# Shaping a nanobody against an AraC-type helix-turn-helix protein

Our target is a bacterial AraC-type helix-turn-helix-domain protein: MSASSFHKHFRAVTSLSPLQFQKQLRLIEARRLMLAAGNTASSAAFAVGYESVPQFTREYRRMFGLPPARDMEAAKEKVRAAA

Our starting binder is a nanobody, numbered sequentially along its chain: QVQLVESGGGLVQAGGSLRLSCAASGSSISSYNIGWYRQAPGKQRDFLAVINLLGLTYYADSVKGRFTISRDNAKNTAYLQMNSLKVEDTAVYYCAAYSFDDNGRDYWGQGTQVTVSS

A model of the two together, with the target as the first chain:
């Protein structure tokens, strides 16, 4: 599959470039680390390759709708309500 | 690129309700997280609610249970239903659209005034 054909197919399915998709996967892993392993936002950002916590925070918000701290607070509330 | 226009603001008595609209053009609203914010005179802009790309909703504690965010993809419009309004809800209300992309740009509407009288 040519690079051009891959990009066209990938965008048709995902609406993202391959580089944006890789960044999405980093953010998904960072969220998992915070939810499951108890990482702080800064340690999760570092673990997935960010060098700037402010940049991680902005991109995280764009991906998930909330900054990391608010997203973790919301997750705690959902666990409490389900209990 | 998306352009947003808020509407539905106005004067309402305490205890009343208002429904704000955020009409989008230039892009589909389904491609964005949509958030509602407000700013009272002399205060910082406060987060109120967001509906993310997957349709999940989150609220600030100050409005949870009173405000509901939703969207209608067919009308390319998001909404904020505001019930049990209080005088302290008086502010300019803004909607914002943001997505995961390389440029990091948020898109904002011009704002709509909500005034709650006692």

Every structure and every outcome we discuss is a computed prediction, not a measurement.

## 1. N52L

The N52L variant's predicted binding falls far short of the starting design's. Binder N52, in CDR2, only grazes target F64 and G65, yet with leucine there the nanobody finds no reliable placement. Such light contact hardly explains the loss, though the site may prefer a polar side chain. The starting design remains our incumbent.

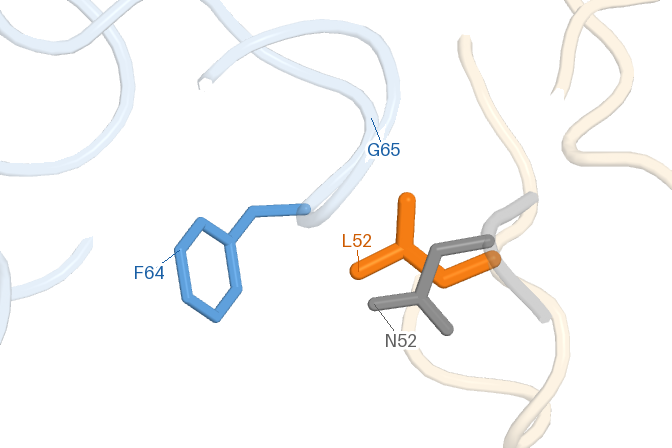
N52L laid onto the earlier pose, with the old side chain gray, the new one orange, and target F64 and G65 blue. Only one of the repeated predictions is pictured each time, with dashes for its possible hydrogen bonds; the discussion ignores those that don't recur across predictions.

## 2. N33H

N33H strengthens predicted binding. In CDR1, asparagine hydrogen-bonds to the backbone of target R62 and rests against G65. Histidine does the same and also reaches target F64, plausibly because its ring offers more surface. Elsewhere, binder N52 gains a hydrogen bond to the F64 backbone and binder Y58 meets target E73, while binder V50 leaves G65. We carry N33H forward.

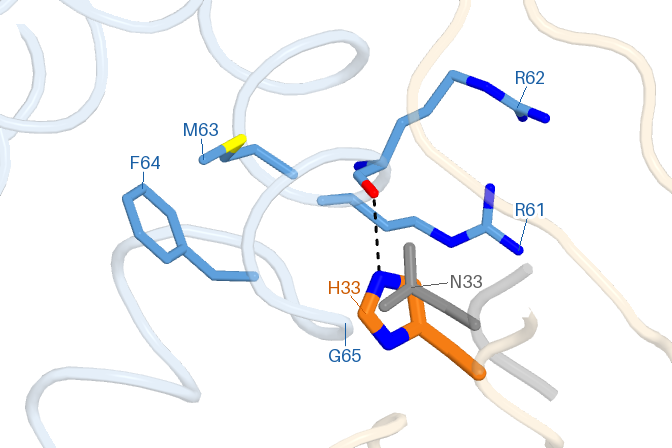
N33H beside target R61, R62, M63, F64 and G65.

## 3. D102H+D106E

For D102H+D106E, predicted affinity is severely compromised. In the incumbent's CDR3, D102 lies against target Q20 and forms a salt bridge with K23, while binder D106 pairs with target R61 and R62. The candidate has no trustworthy pose. One swap removes a negative charge and the other extends one farther out, and we cannot separate their effects.

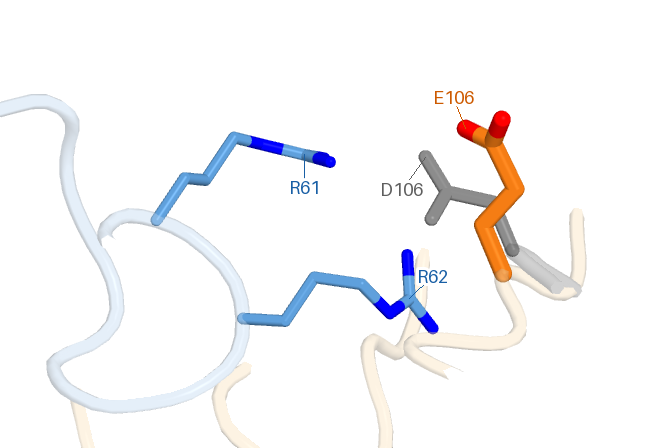
D106E laid onto the earlier pose, with target R61 and R62.

## 4. N52R

With N52R, the binder is expected to bind much more tightly. Asparagine's hydrogen bond to the target F64 backbone gives way to packing against G65 and a salt bridge with D71. Arginine's reach and charge, which leucine lacks, are the likely reason.

Around it, binder H33 gains a hydrogen bond to the target G65 backbone, and binder F47 meets target L66. There are apparent costs: the backbones of binder S99 and R105 let go of target R62, and binder D61 nears the like-charged target E77. This candidate becomes the incumbent.

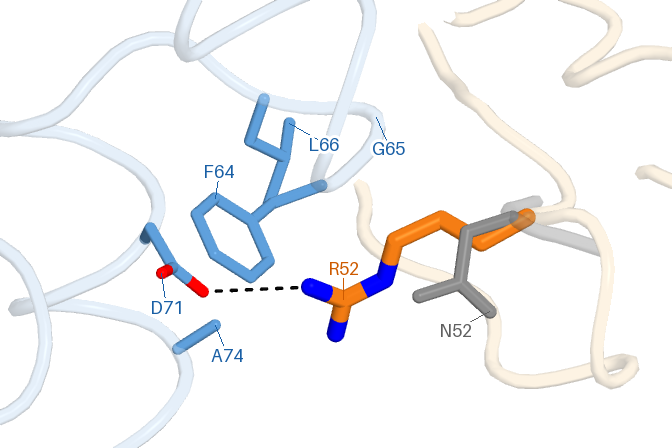
N52R with target F64, G65, L66, D71 and A74.

## 5. Y58E

With Y58E, modelled binding comes out weaker than the incumbent's. This CDR2 tyrosine lies across target L66, R70 and A74. Glutamate keeps L66 and A74 and adds a salt bridge to target K78, but loses R70, and binder H33 loses its hydrogen bond to target G65. Apparently the new charge pair cannot replace a broad aromatic face.

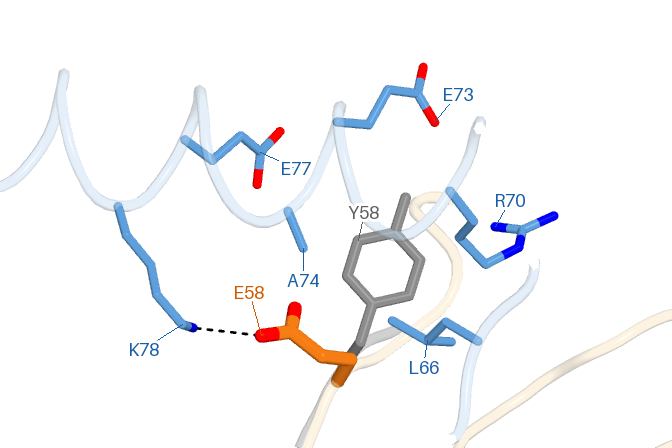
Y58E among target L66, R70, A74 and K78.

## 6. Y58W+D106I

Here's the takeaway for Y58W+D106I: predicted binding deteriorates sharply. The ring that sat on target L66, R70 and A74 grows larger, and the acid that paired with target R61 and R62 turns hydrophobic. No dependable complex emerges, and either swap could be responsible.

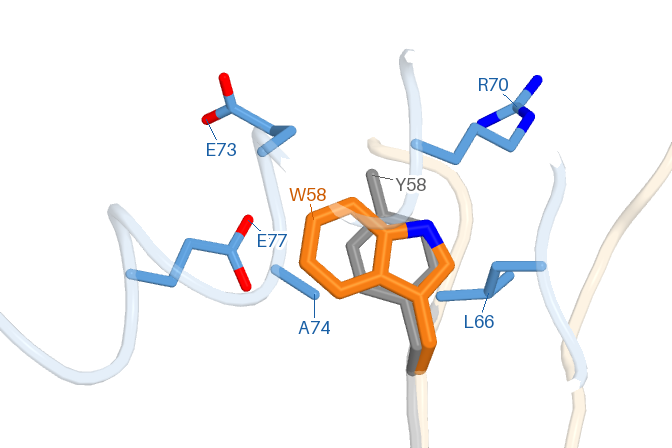
Y58W laid onto the earlier pose, near target L66, R70, E73, A74 and E77.

## 7. Y58W+D106G

The Y58W+D106G variant greatly underperforms the incumbent in computed binding. Tryptophan again replaces the tyrosine over target L66, R70 and A74, while glycine leaves no side chain to meet target R61 and R62. The placement is again uncertain. Isoleucine's bulk cannot explain both results, but the tryptophan or the missing charge could.

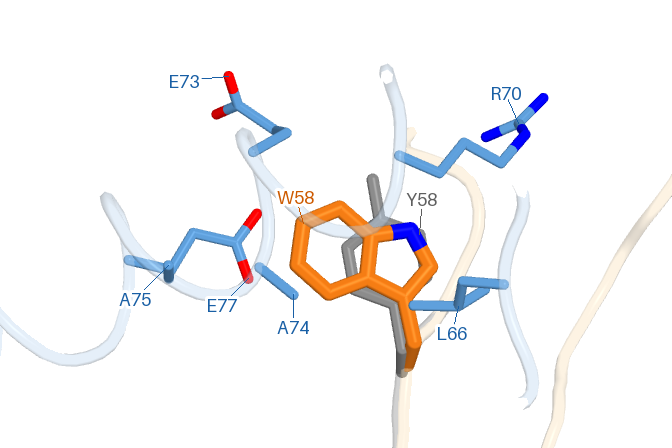
Y58W laid onto the earlier pose, near target L66, R70, A74 and A75.

## 8. S99V+R105A

S99V+R105A greatly weakens predicted binding. Both CDR3 residues only brush target R62 in the incumbent, and both replacements hydrogen-bond to it through their backbones. Binder R52, meanwhile, trades packing against target G65 for a hydrogen bond to the F64 backbone. These contacts do not explain the drop. Notice that a candidate can gain hydrogen bonds and still fare worse.

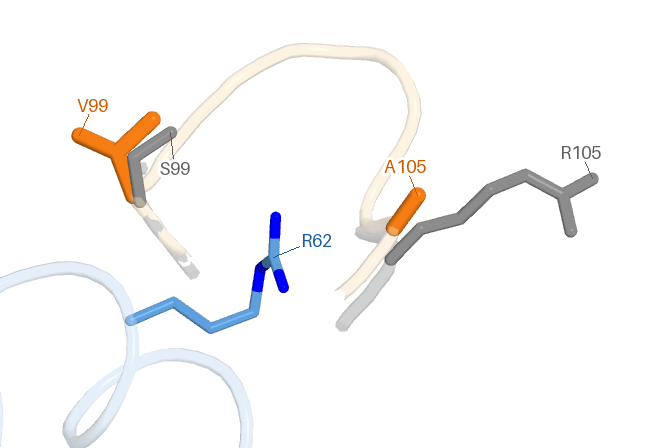
S99V+R105A beside target R62.

## 9. G104S

For G104S, predicted affinity is essentially unaltered. Binder G104, in CDR3, hydrogen-bonds to target R62 through its backbone, and serine does likewise. That bond needs no particular side chain, which probably explains the tolerance. The incumbent keeps its glycine.

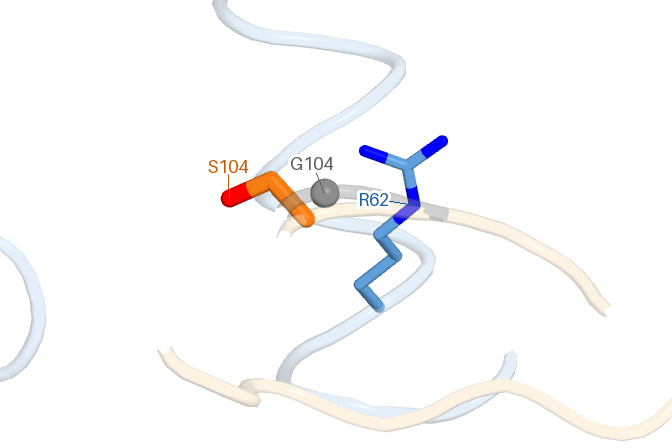
G104S beside target R62.

## 10. D106W

With D106W, we expect the binder to bind far less tightly. Aspartate's salt bridges to target R61 and R62 are impossible for tryptophan, and no convincing pose remains. This time position 106 changes alone, so we can assign the loss to it. A large neutral ring seems a poor partner for these arginines.

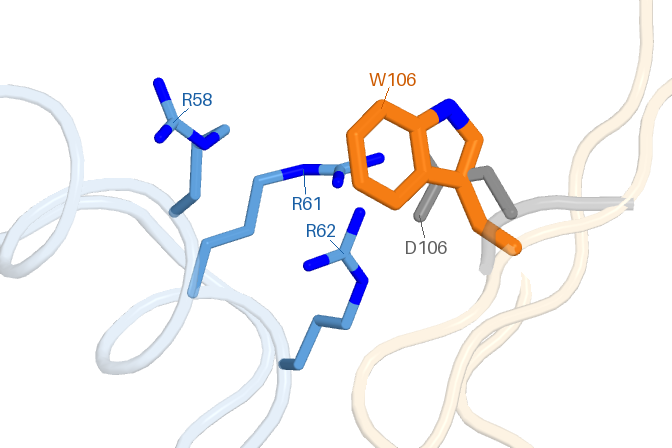
D106W laid onto the earlier pose, with target R58, R61 and R62.

## 11. Y58R

With Y58R, computed binding comes out much weaker than the incumbent's. Where tyrosine covers target L66, R70 and A74, arginine holds only L66. The losses spread: binder H33 gives up its hydrogen bond to target G65, binder V50 leaves L66, and binder K64 loses its salt bridge to target E77. Both charges have now fared worse here, suggesting that tyrosine's packing is what matters.

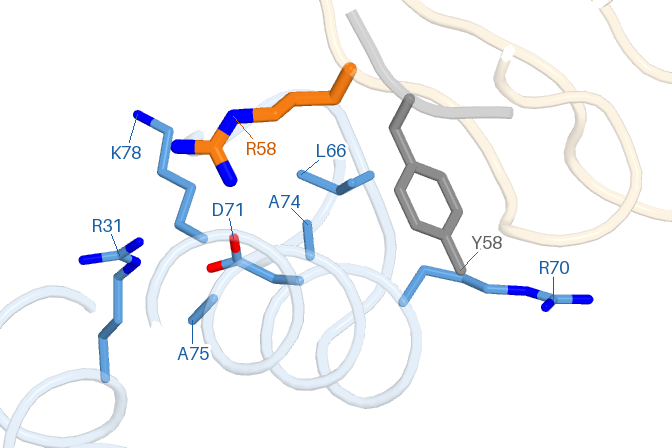
Y58R among target L66, R70, D71, A74 and K78.

## 12. G104E

The takeaway for G104E is that predicted binding holds steady. Position 104 loses its backbone hydrogen bond and now only skims target R62. However, the backbone of binder N103 picks up that arginine, and binder F100 reaches target L16, so the loop seems to compensate. The added acid forms no salt bridge, and the incumbent stays.

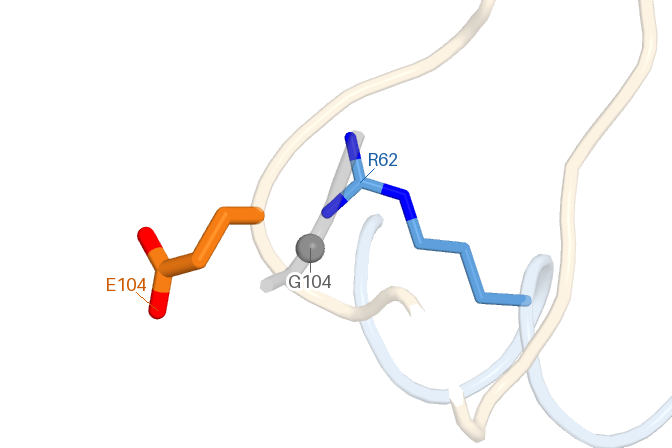
G104E beside target R62.

## 13. L56D+S99I

For L56D+S99I, predicted affinity is improved. Binder L56, in CDR2, hardly reaches target K78, and aspartate makes no lasting contact. At binder position 99, isoleucine grazes target R62 just as serine does.

The gains appear elsewhere: binder R52 hydrogen-bonds to the target F64 backbone, and binder F100 settles against target E59 and R62. Perhaps the loops are better positioned, but neither swap can claim the credit alone. We carry both forward.

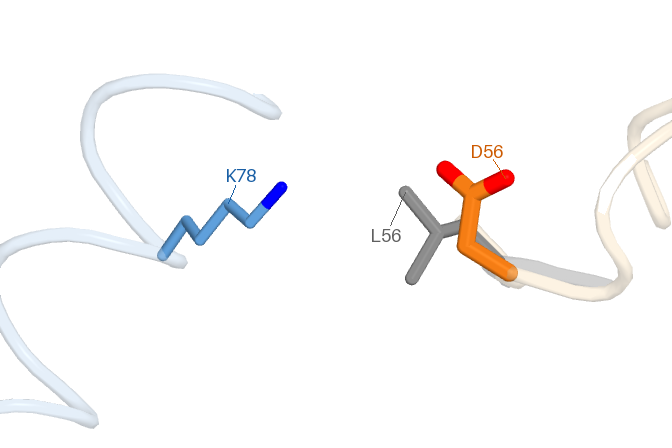
L56D with target K78.

## 14. L54F

With L54F, the binder is expected to bind about as tightly as before. Neither leucine nor phenylalanine at this CDR2 position keeps in touch with the target, so the ring presumably has nothing to engage. We stay with the incumbent.

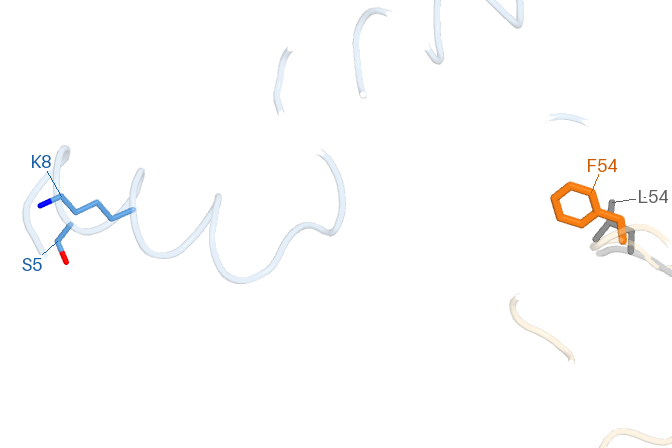
L54F with target S5 and K8.

## 15. Y98N

With Y98N, modelled binding comes out weaker. This CDR3 tyrosine presses against target R61, R62 and G65 and hydrogen-bonds to the G65 backbone. Asparagine scarcely reaches the arginines, and binder Y37 also loses its hydrogen bond to R61. The small amide is polar, but it seems too short to span this patch.

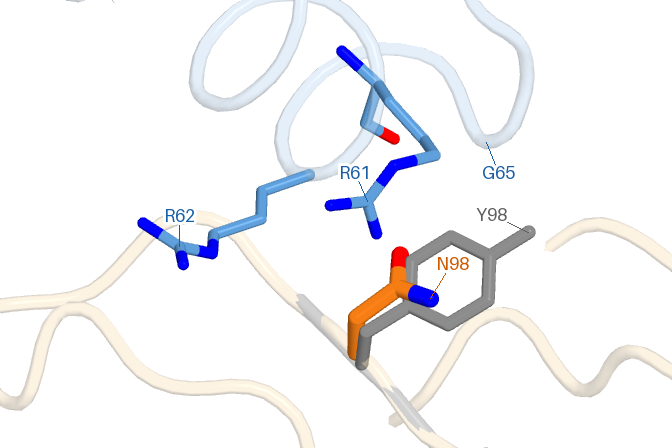
Y98N with target R61, R62 and G65.

## 16. G104A

G104A leaves predicted binding about unchanged. The backbone hydrogen bond to target R62 fades to a glancing contact, and binder F100 comes away from target E59. Neither interaction looks essential, and the incumbent stands.

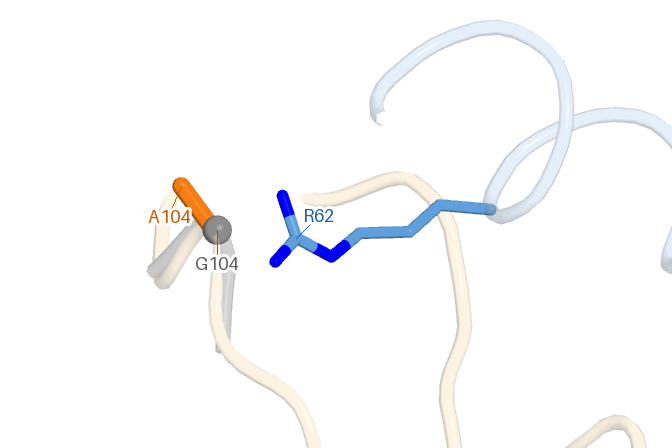
G104A beside target R62.

## 17. L53A

For L53A, predicted affinity is compromised. Neither residue at this CDR2 position makes a persistent target contact. Binder F100 loses target E59, but G104A does that without penalty, so the contacts leave this result unexplained. Leucine may help support the nanobody's own loop structure.

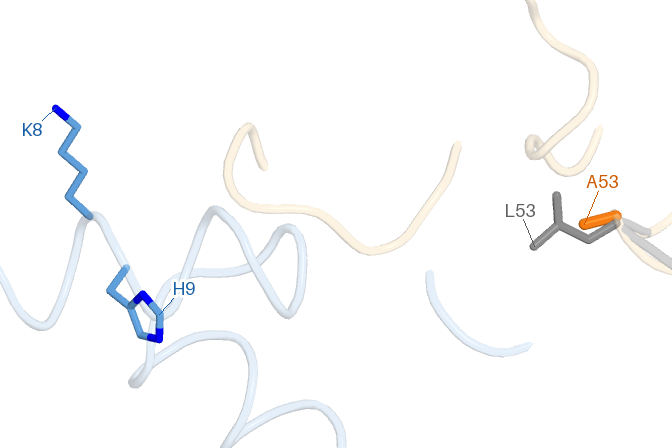
L53A with target K8 and H9.

## 18. G104S

Our takeaway for G104S, now on the incumbent carrying L56D+S99I, is that predicted binding holds steady. This time serine loses glycine's backbone hydrogen bond to target R62 and only brushes Q20 and R62. The outcome is the same with or without that bond, which again suggests it is dispensable. We keep glycine.

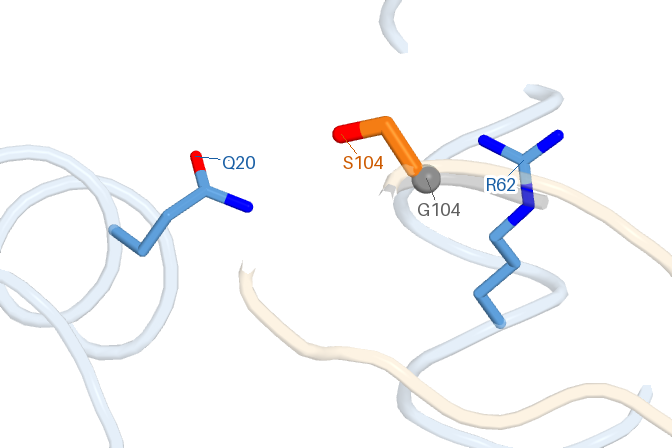
G104S with target Q20 and R62.

## What this target wants

Our best design carries N33H+N52R+L56D+S99I and is predicted to bind far better than the start, with a confidently modelled interface: QVQLVESGGGLVQAGGSLRLSCAASGSSISSYHIGWYRQAPGKQRDFLAVIRLLGDTYYADSVKGRFTISRDNAKNTAYLQMNSLKVEDTAVYYCAAYIFDDNGRDYWGQGTQVTVSS

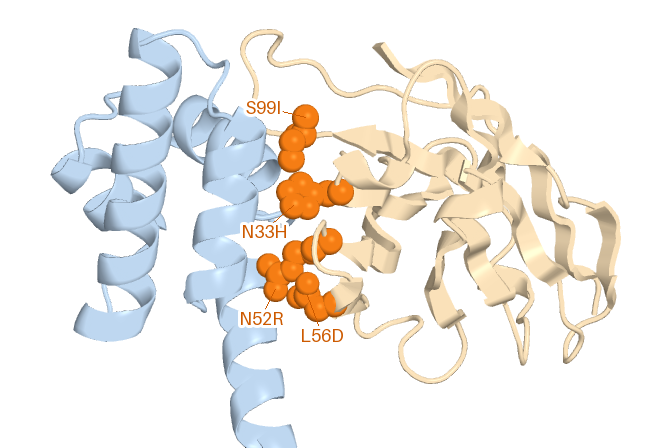
The whole final complex, with the target pale blue, the binder pale orange, and side chains that differ from the start as orange spheres.

The predictions favor a binder that grips the target from R61 through L66 and complements the charges on either side. That means a histidine at binder position 33 to hydrogen-bond with the target backbone, a long positive arginine at 52 to reach target D71, and an aspartate at 106 for target R61 and R62. Every candidate replacing that aspartate fares far worse, although only D106W tests the position alone.

They also favor aromatic surfaces. Binder Y58 covers target L66 and the helix from R70 to E77, while binder Y98 spans target R61, R62 and G65. Binder F100 nestles among target residues including Q20, L27 and M63, and framework residues Y37, F47 and K64 add contacts, though no swap tests these. L56D+S99I is favored as a pair, probably for indirect reasons, while the swaps at binder positions 54 and 104 make little difference.

Finally, the predictions steer us away from leucine at binder position 52, charged residues at 58, a small amide at 98, and S99V+R105A. They also favor keeping binder L53, even though it has no steady hold on the target.